Substitutions in a minibinder directed at large ribosomal subunit protein bL21

The target is large ribosomal subunit protein bL21, with the sequence: MYAIIKTGGKQYKVAEGDSVFVEKLDAAEGSEVTFDEVILVANGDDVKVGTPLVDGAKVTAKVEKQGKEKKVVTFKYKPKKHSHSKYGHRQPYTKVTVEKIEA

The starting binder has the sequence: SEEEARRRIEEIIEILKRYMSPEHIRAVRSVVGEMSPARALRVARKILRQVLEQVGLADAEEEHQ

The predicted pose of the binder on its target:
């Protein structure tokens, strides 16, 4: 069984026990979050599709980590010694583990 | 045949586009794309029935076996 949820403007296909990296959530590590924007739930051949959301569906997950993506190292083609910048763009994310899909 | 099932699935998706956002269509394609063509067709027909009921077409019986 899995669901497709929408959070942070993005869609995620999630199943119970999955670890997923989503757009940052405002929640403490170790806390529980509920995703109410469920656009589809598939349970074998039984597929519920939202119009726009699946009524009565929710996904419960535990917040594992609040973090940022690793820096993207941009090489300028200037191979002078030790000339690199440590500055990079990092996008915030929240790692969650899906505990339960209810539909 | 598998080709006939795929064609019928696409026909169902074209109907669904009248009632669903592109986001939802992408989700439906993701679900049925993981299935065998025969299973995908069965599921797509169930989805169409659901959607037609939700938009007030209570007697829409598009169960093309």
């Amino acid at each position: 069984m899995y669901a497709i949820i929408k959070t942070g403007g993005k869609q995620y296909k999630v199943a119970e026990g999955d670890s997923v990296f989503v757009e940052k959530l405002d929640a403490a590590e170790g806390s529980e979050v509920t995703f109410d924007e469920v656009i589809l739930v598939a349970n074998g051949d039984d597929v519920k599709v939202g119009t726009p959301l699946v009524d009565g569906a929710k996904v419960t997950a535990k917040v594992e980590k609040q973090g940022k993506e690793k820096k993207v190292v941009t090489f300028k083609y200037k191979p002078k010694k030790h000339s690199h910048s440590k500055y990079g763009h990092r996008q915030p994310y929240t790692k969650v583990t899906v505990e339960k899909i209810e539909a | 045949s598998e080709e006939e099932a795929r064609r019928r699935i696409e026909e169902i998706i074209e109907i669904l586009k009248r009632y669903m956002s592109p986001e939802h269509i992408r989700a439906v394609r993701s679900v049925v794309g993981e299935m065998s063509p025969a299973r995908a067709l069965r599921v797509a027909r169930k989805i169409l029935r659901q959607v037609l009921e939700q938009v007030g077409l209570a007697d829409a019986e598009e169960e093309h076996q």

All structures and binding effects described here are computed predictions rather than experimental measurements.

1. The first design applies A27G+V31I+Q50R to the starting binder, the initial parent. Binder A27 rests on target I4, V31 on target Y2 and L40, and Q50 hydrogen-bonds to the target backbone at V47 and V49. Against the parent, these substitutions are predicted to leave a far poorer binder. No reliable bound arrangement emerges, so the contacts cannot show which substitution is responsible.

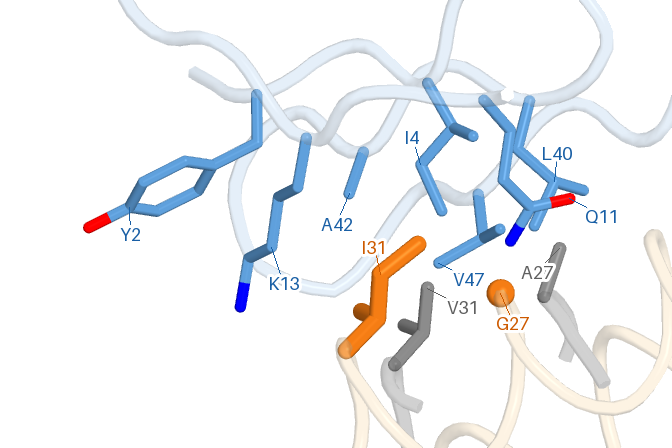
V31I and A27G near target Y2, I4 and L40, with old side chains gray, new ones orange and target residues blue. The close-ups each come from a single predicted structure, whose polar contacts are dashed; a bond that most other predictions lack is treated as absent in the text.

2. In E23D+S30T+E63M, binder E23 starts with a salt bridge to target K6 and a backbone hydrogen bond to target Q11, S30 hydrogen-bonds to target K13, and E63 has no lasting contact. The prediction classifies this mutant as affinity-enhancing, and it becomes the parent. D23 keeps both polar links, T30 now lies against target I4, and binder A27 gains target I39 and L40. Threonine's extra methyl group may improve nonpolar packing, though its effect is not isolated.

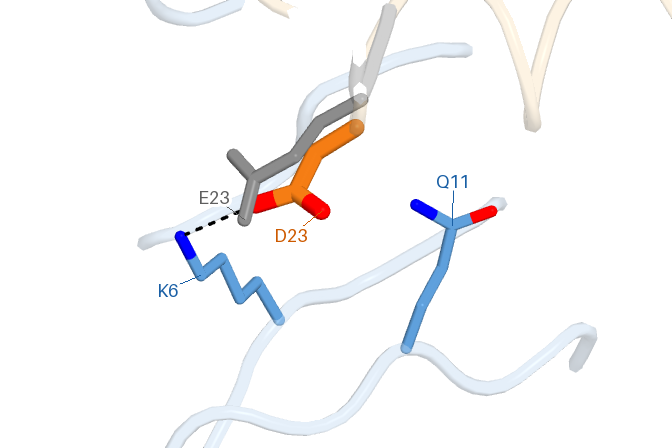
E23D beside target K6 and Q11.

3. M20N+T30V+R39W replaces binder residues that meet target V49, I4 and D45, respectively, the last through a salt bridge. This variant's predicted binding is far weaker than the parent's. It cannot be placed on the target with confidence. Losing both a nonpolar contact and a charge pair is a plausible cause.

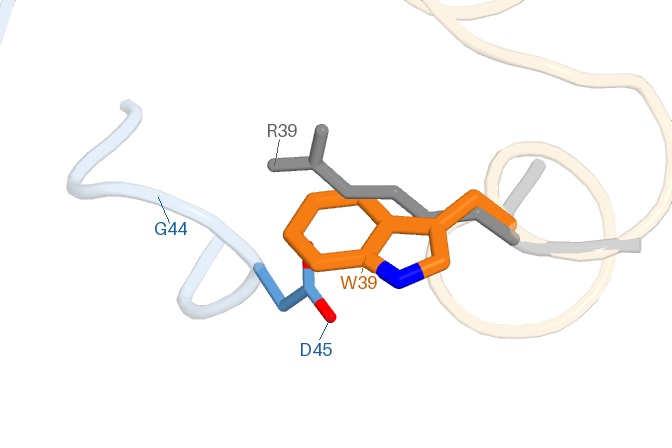
R39W, laid onto the parent's pose, near target G44 and D45.

4. R26K+A27V+V43E alters binder R26, which grazes target Q11; A27, which sits against target I4, I39 and L40; and V43, which contacts target D45 and V47. The result is expected to be a much poorer binder than the parent. Its bound position is uncertain. Valine may crowd the alanine site, and glutamate may be repelled by target D45.

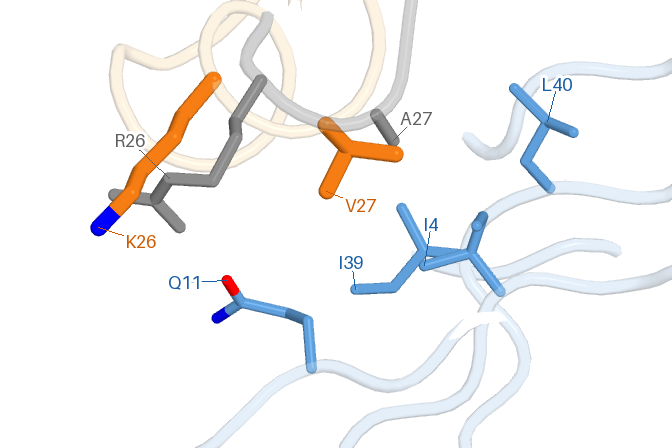
A27V and R26K with target I4, Q11, I39 and L40.

5. In H24V+L57V+E62V, only binder H24 starts at the interface, touching target I39 and P52 and hydrogen-bonding to the target backbone at G50 and P52. The mutant is computed to be affinity-enhancing and is carried forward. V24 retains the packing without the hydrogen bonds, and binder K46 gains a salt bridge to target D46, although a few contacts lapse, including that of A27 with target I39. A compact nonpolar residue apparently suffices at position 24.

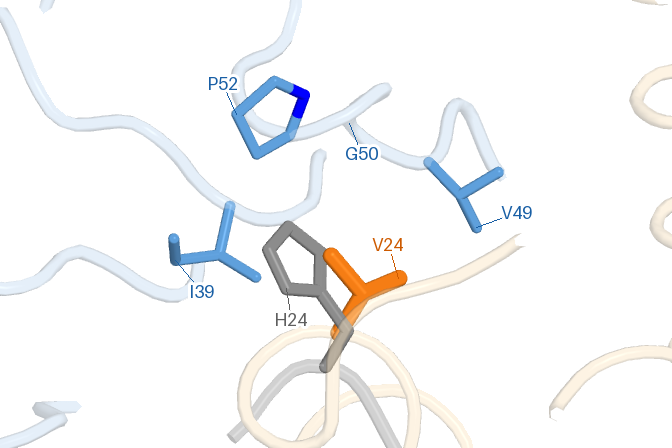
H24V among target I39, V49, G50 and P52.

6. V24Y+R26T+E34D changes binder V24, which lies on target I39 and P52; R26, which brushes target Q11; and E34, which packs and pairs with target K13. Modelled binding for this variant is far weaker than the parent's. Y24 adds a hydrogen bond to the backbone of target P52, but D34 keeps only its salt bridge and binder A27 loses target L40. The bulky ring or the shorter acid may unsettle the binder's second helix, which carries all three positions.

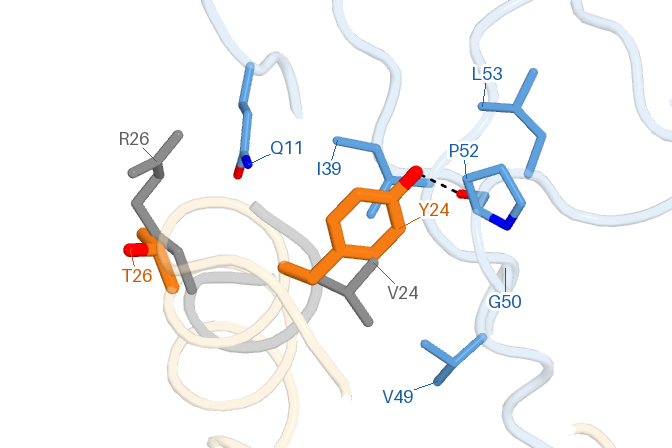
V24Y and R26T near target Q11, I39, G50 and P52.

7. A27V+V31I+I47L varies three nonpolar binder sites: A27 on target I4 and L40, V31 on target Y2 and L40, and I47 on target V47 and V49. Relative to the parent, the substitutions are predicted to leave a far poorer binder. No dependable complex is obtained. Since all three remain hydrophobic, size and shape are the likelier problem.

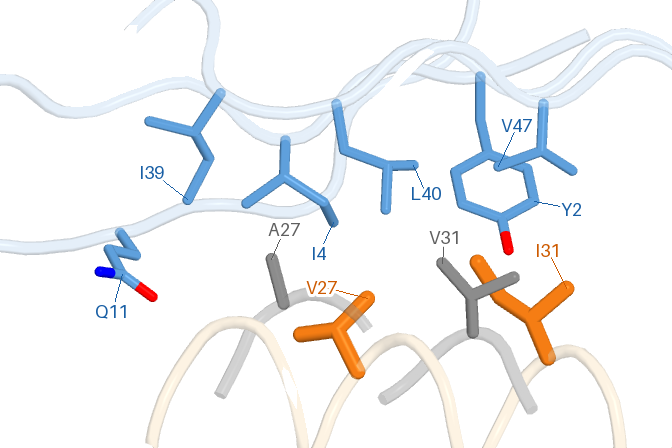
V31I and A27V facing target Y2, I4, I39 and L40.

8. A27Q+E34S+R39Y replaces the binder alanine lying against target I4 and L40, along with the salt-bridge partners of target K13 and D45. The predicted classification is strongly affinity-reducing. The binder finds no convincing placement, perhaps because two charge pairs disappear while a long polar side chain enters a nonpolar site.

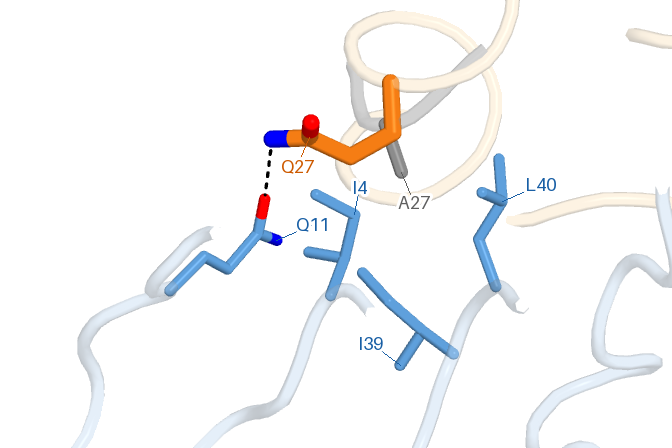
A27Q with target I4, Q11, I39 and L40.

9. In V28W+E34N+R39K, binder V28 initially only skims target L40 and V49, while E34 and R39 pair with target K13 and D45. Binding is computed to be much weaker for this variant than for the parent. The new contacts cannot be assigned reliably. Tryptophan may be too large for the space, and asparagine cannot supply the charge that complements target K13.

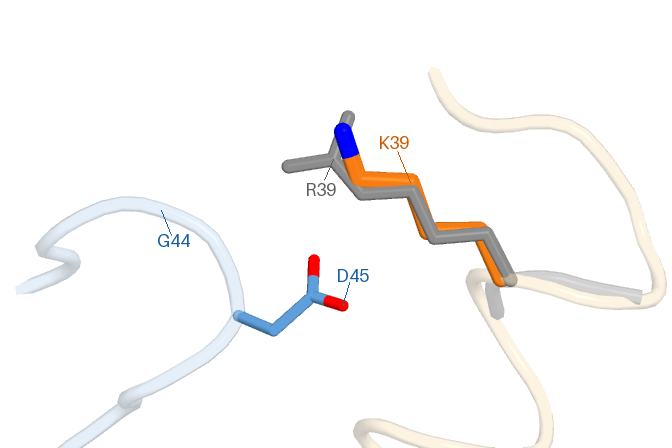
R39K, superposed on the parent's pose, beside target G44 and D45.

10. V24N+K46R+E61S affects the packing of binder V24 against target I39 and P52, the bridge from K46 to target D46, and a loop residue without stable contacts. Predicted binding is left essentially unchanged, and the parent is retained. N24 hydrogen-bonds to the target backbone at G50 and P52, as histidine did, while R46 loses the bridge and binder A27 regains target I39. These gains and losses may cancel.

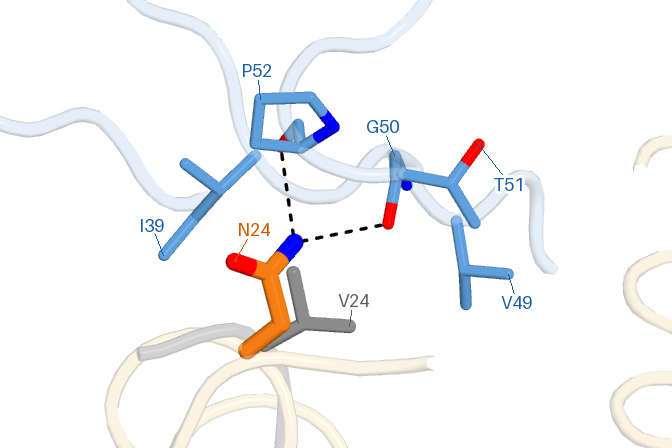
V24N near target I39, G50 and P52.

11. D23W+V24I+Q50H replaces binder D23, paired with target K6; V24, resting on target I39 and P52; and Q50, bonded to the target backbone at V47 and V49. This mutant is predicted to be affinity-reducing. W23 spreads over target K6, G9, K10 and Q11 without a salt bridge, I24 keeps only target P52, and H50 loses the backbone bonds. The bridge from binder K46 also disappears. Broader packing seemingly fails to repay the lost polar interactions.

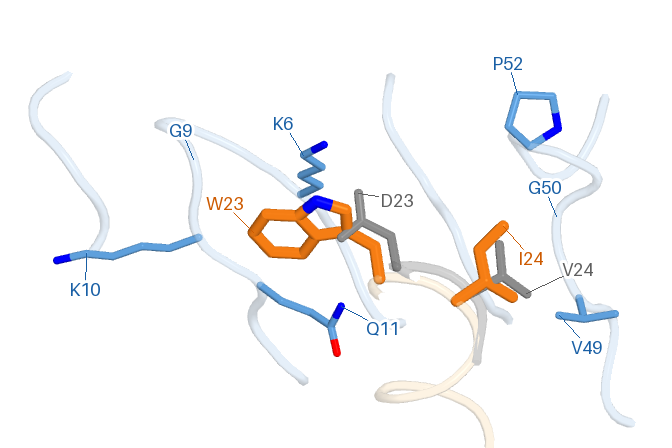
D23W and V24I with target K6, G9, K10, Q11 and P52.

12. A27V+E34D+R39K makes conservative changes where the binder meets target I4 and L40, K13, and D45, respectively. This variant's expected binding is far weaker than the parent's. V27 touches target I4, I39 and L40, and K39 keeps its bridge, but D34 disengages. Binder D23, V24 and T30 also lose links to target Q11, P52 and I4, suggesting that extra bulk at position 27 displaces the second helix.

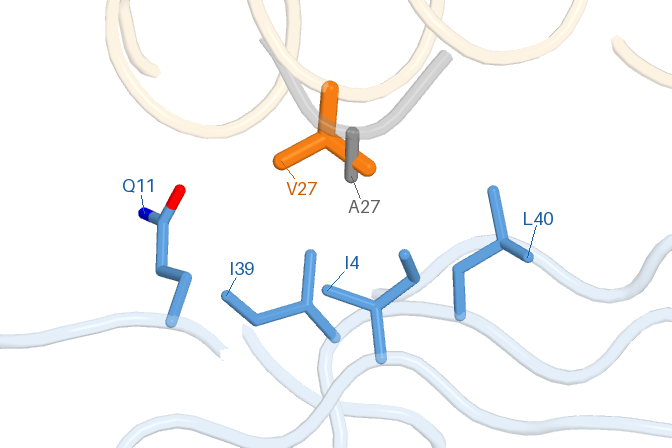
A27V against target I4, I39 and L40.

13. In R26N+R39K+Q54F, binder R26 and Q54 begin in marginal contact with target Q11 and T51, and R39 pairs with target D45. The substitutions are predicted to leave binding about the same, so the parent stays. N26 hydrogen-bonds to target Q11, K39 preserves the bridge, and F54 leans on target T51. Lysine thus appears acceptable at position 39, which points to the other substitutions in designs 9 and 12.

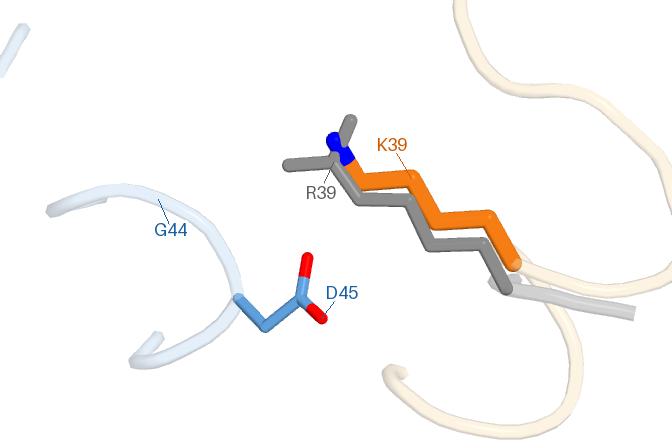
R39K next to target G44 and D45.

14. L16G+R26L+D59P changes binder R26, which just reaches target Q11, and two residues with no persistent target contact. The computed classification is affinity-enhancing, and this design becomes the parent. L26 settles against target Q11, and binder V24 gains target V49. Leucine may fit the glutamine's methylene groups better than a flexible arginine, although indirect effects of G16 or P59 cannot be excluded.

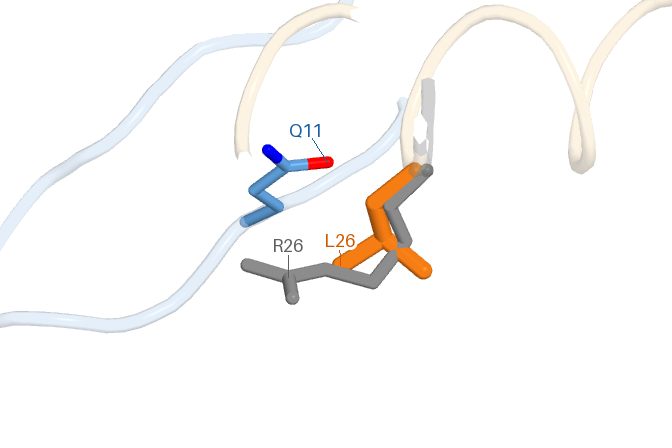
R26L beside target Q11.

15. Q54D+V55I+A60E alters the binder's third helix and the following loop, at positions where only Q54 approaches target V49 and T51. This variant's predicted binding is on par with that of the parent, which is kept. None of the new residues holds a target contact, consistent with these positions contributing little.

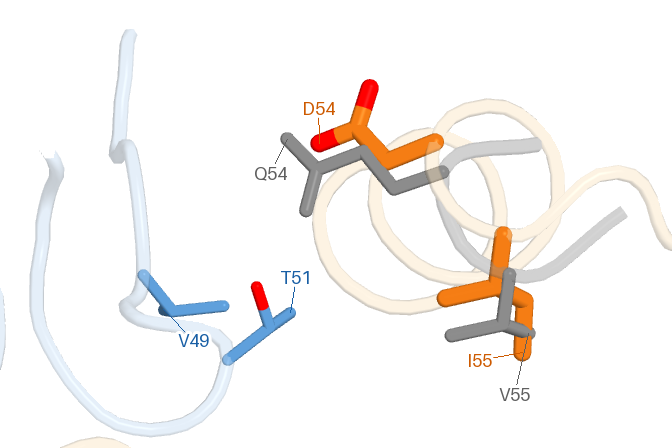
Q54D and V55I near target V49 and T51.

16. D23N+L26N+R39N puts asparagine in place of the binder's salt-bridge partners for target K6 and D45 and the leucine on target Q11. Against the parent, it is predicted to yield a far poorer binder. N23 keeps only the backbone bond to target Q11, N26 scarcely reaches that residue, and N39 hydrogen-bonds to target D45. Binder K46 also loses its bridge. Neutral hydrogen bonds probably cannot replace these charge pairs.

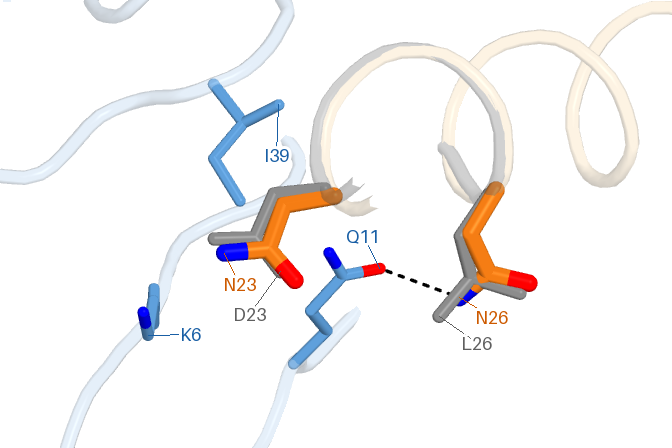
D23N and L26N with target K6, Q11 and I39.

17. In S21D+A27I+E34I, binder S21 starts in light contact with target P52, A27 nestles among target I4, I39 and L40, and E34 pairs with target K13. The mutant is modelled as strongly affinity-reducing. D21 remains peripheral, I27 reaches only target I4, I34 has no steady partner, and binder D23 loses its bridge to target K6. A larger residue at position 27 may again be holding the helix away.

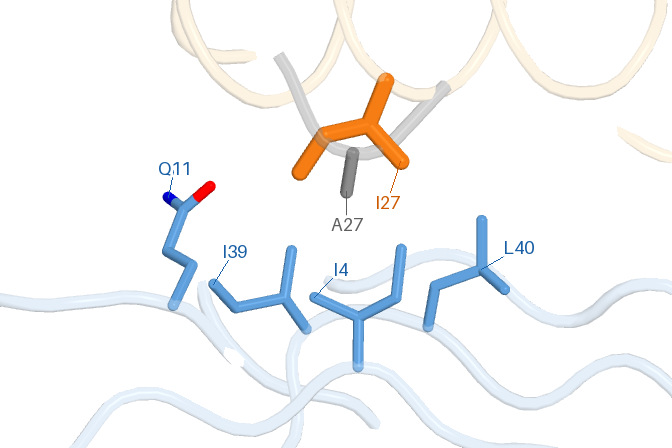
A27I near target I4, Q11, I39 and L40.

18. L26R+V32L+A58P restores arginine where binder L26 lies on target Q11 and changes two residues outside the interface. The variant's computed binding is comparable to that of the parent, which remains in place. R26 only grazes target Q11, and binder V24 loses target V49. The contacts do not explain why this costs so little, which cautions against crediting leucine alone for design 14.

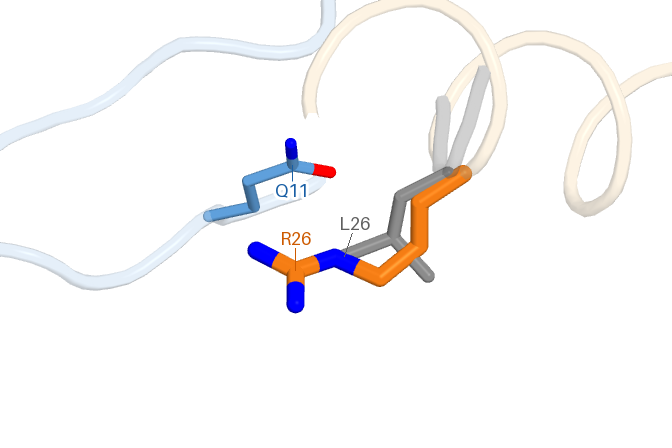
L26R alongside target Q11.

Design 14 is the best overall and is predicted to bind far better than the starting binder. It combines E23D+S30T+E63M, H24V+L57V+E62V and L16G+R26L+D59P, and its interface is modelled with confidence.

Its sequence is: SEEEARRRIEEIIEIGKRYMSPDVILAVRTVVGEMSPARALRVARKILRQVLEQVGVAPAEVMHQ

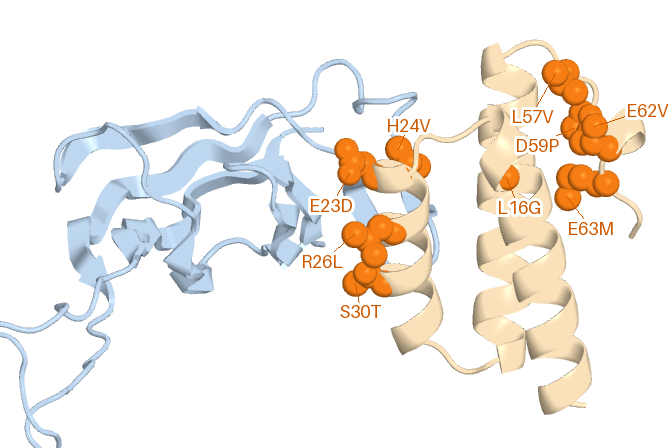
The final complex, with the target pale blue, the binder pale orange and side chains that differ from the start as orange spheres.

The predictions favor a binder whose second and third helices present compact nonpolar side chains to the target's strands. Binder A27 sits on target I4, I39 and L40, flanked by T30 on target I4 and V31 on target Y2 and L40, while binder V43 and I47 together cover target V47 and V49. Every design replacing A27 is predicted to bind far more weakly, although each carries other substitutions too. Binder position 24 suits valine against target I39, V49 and P52, with asparagine apparently tolerated through backbone hydrogen bonds. Positions 26 and 54 are more permissive.

Around this core, the predictions favor complementary charges: an acid at binder position 23 for target K6, glutamate at 34 for target K13, arginine or lysine at 39 for target D45 and, less critically, lysine at 46 for target D46. They argue against neutralizing positions 23, 34 or 39, shortening E34, replacing A27, or introducing large aromatic residues at positions 23, 24 or 28, even where these offer additional contacts.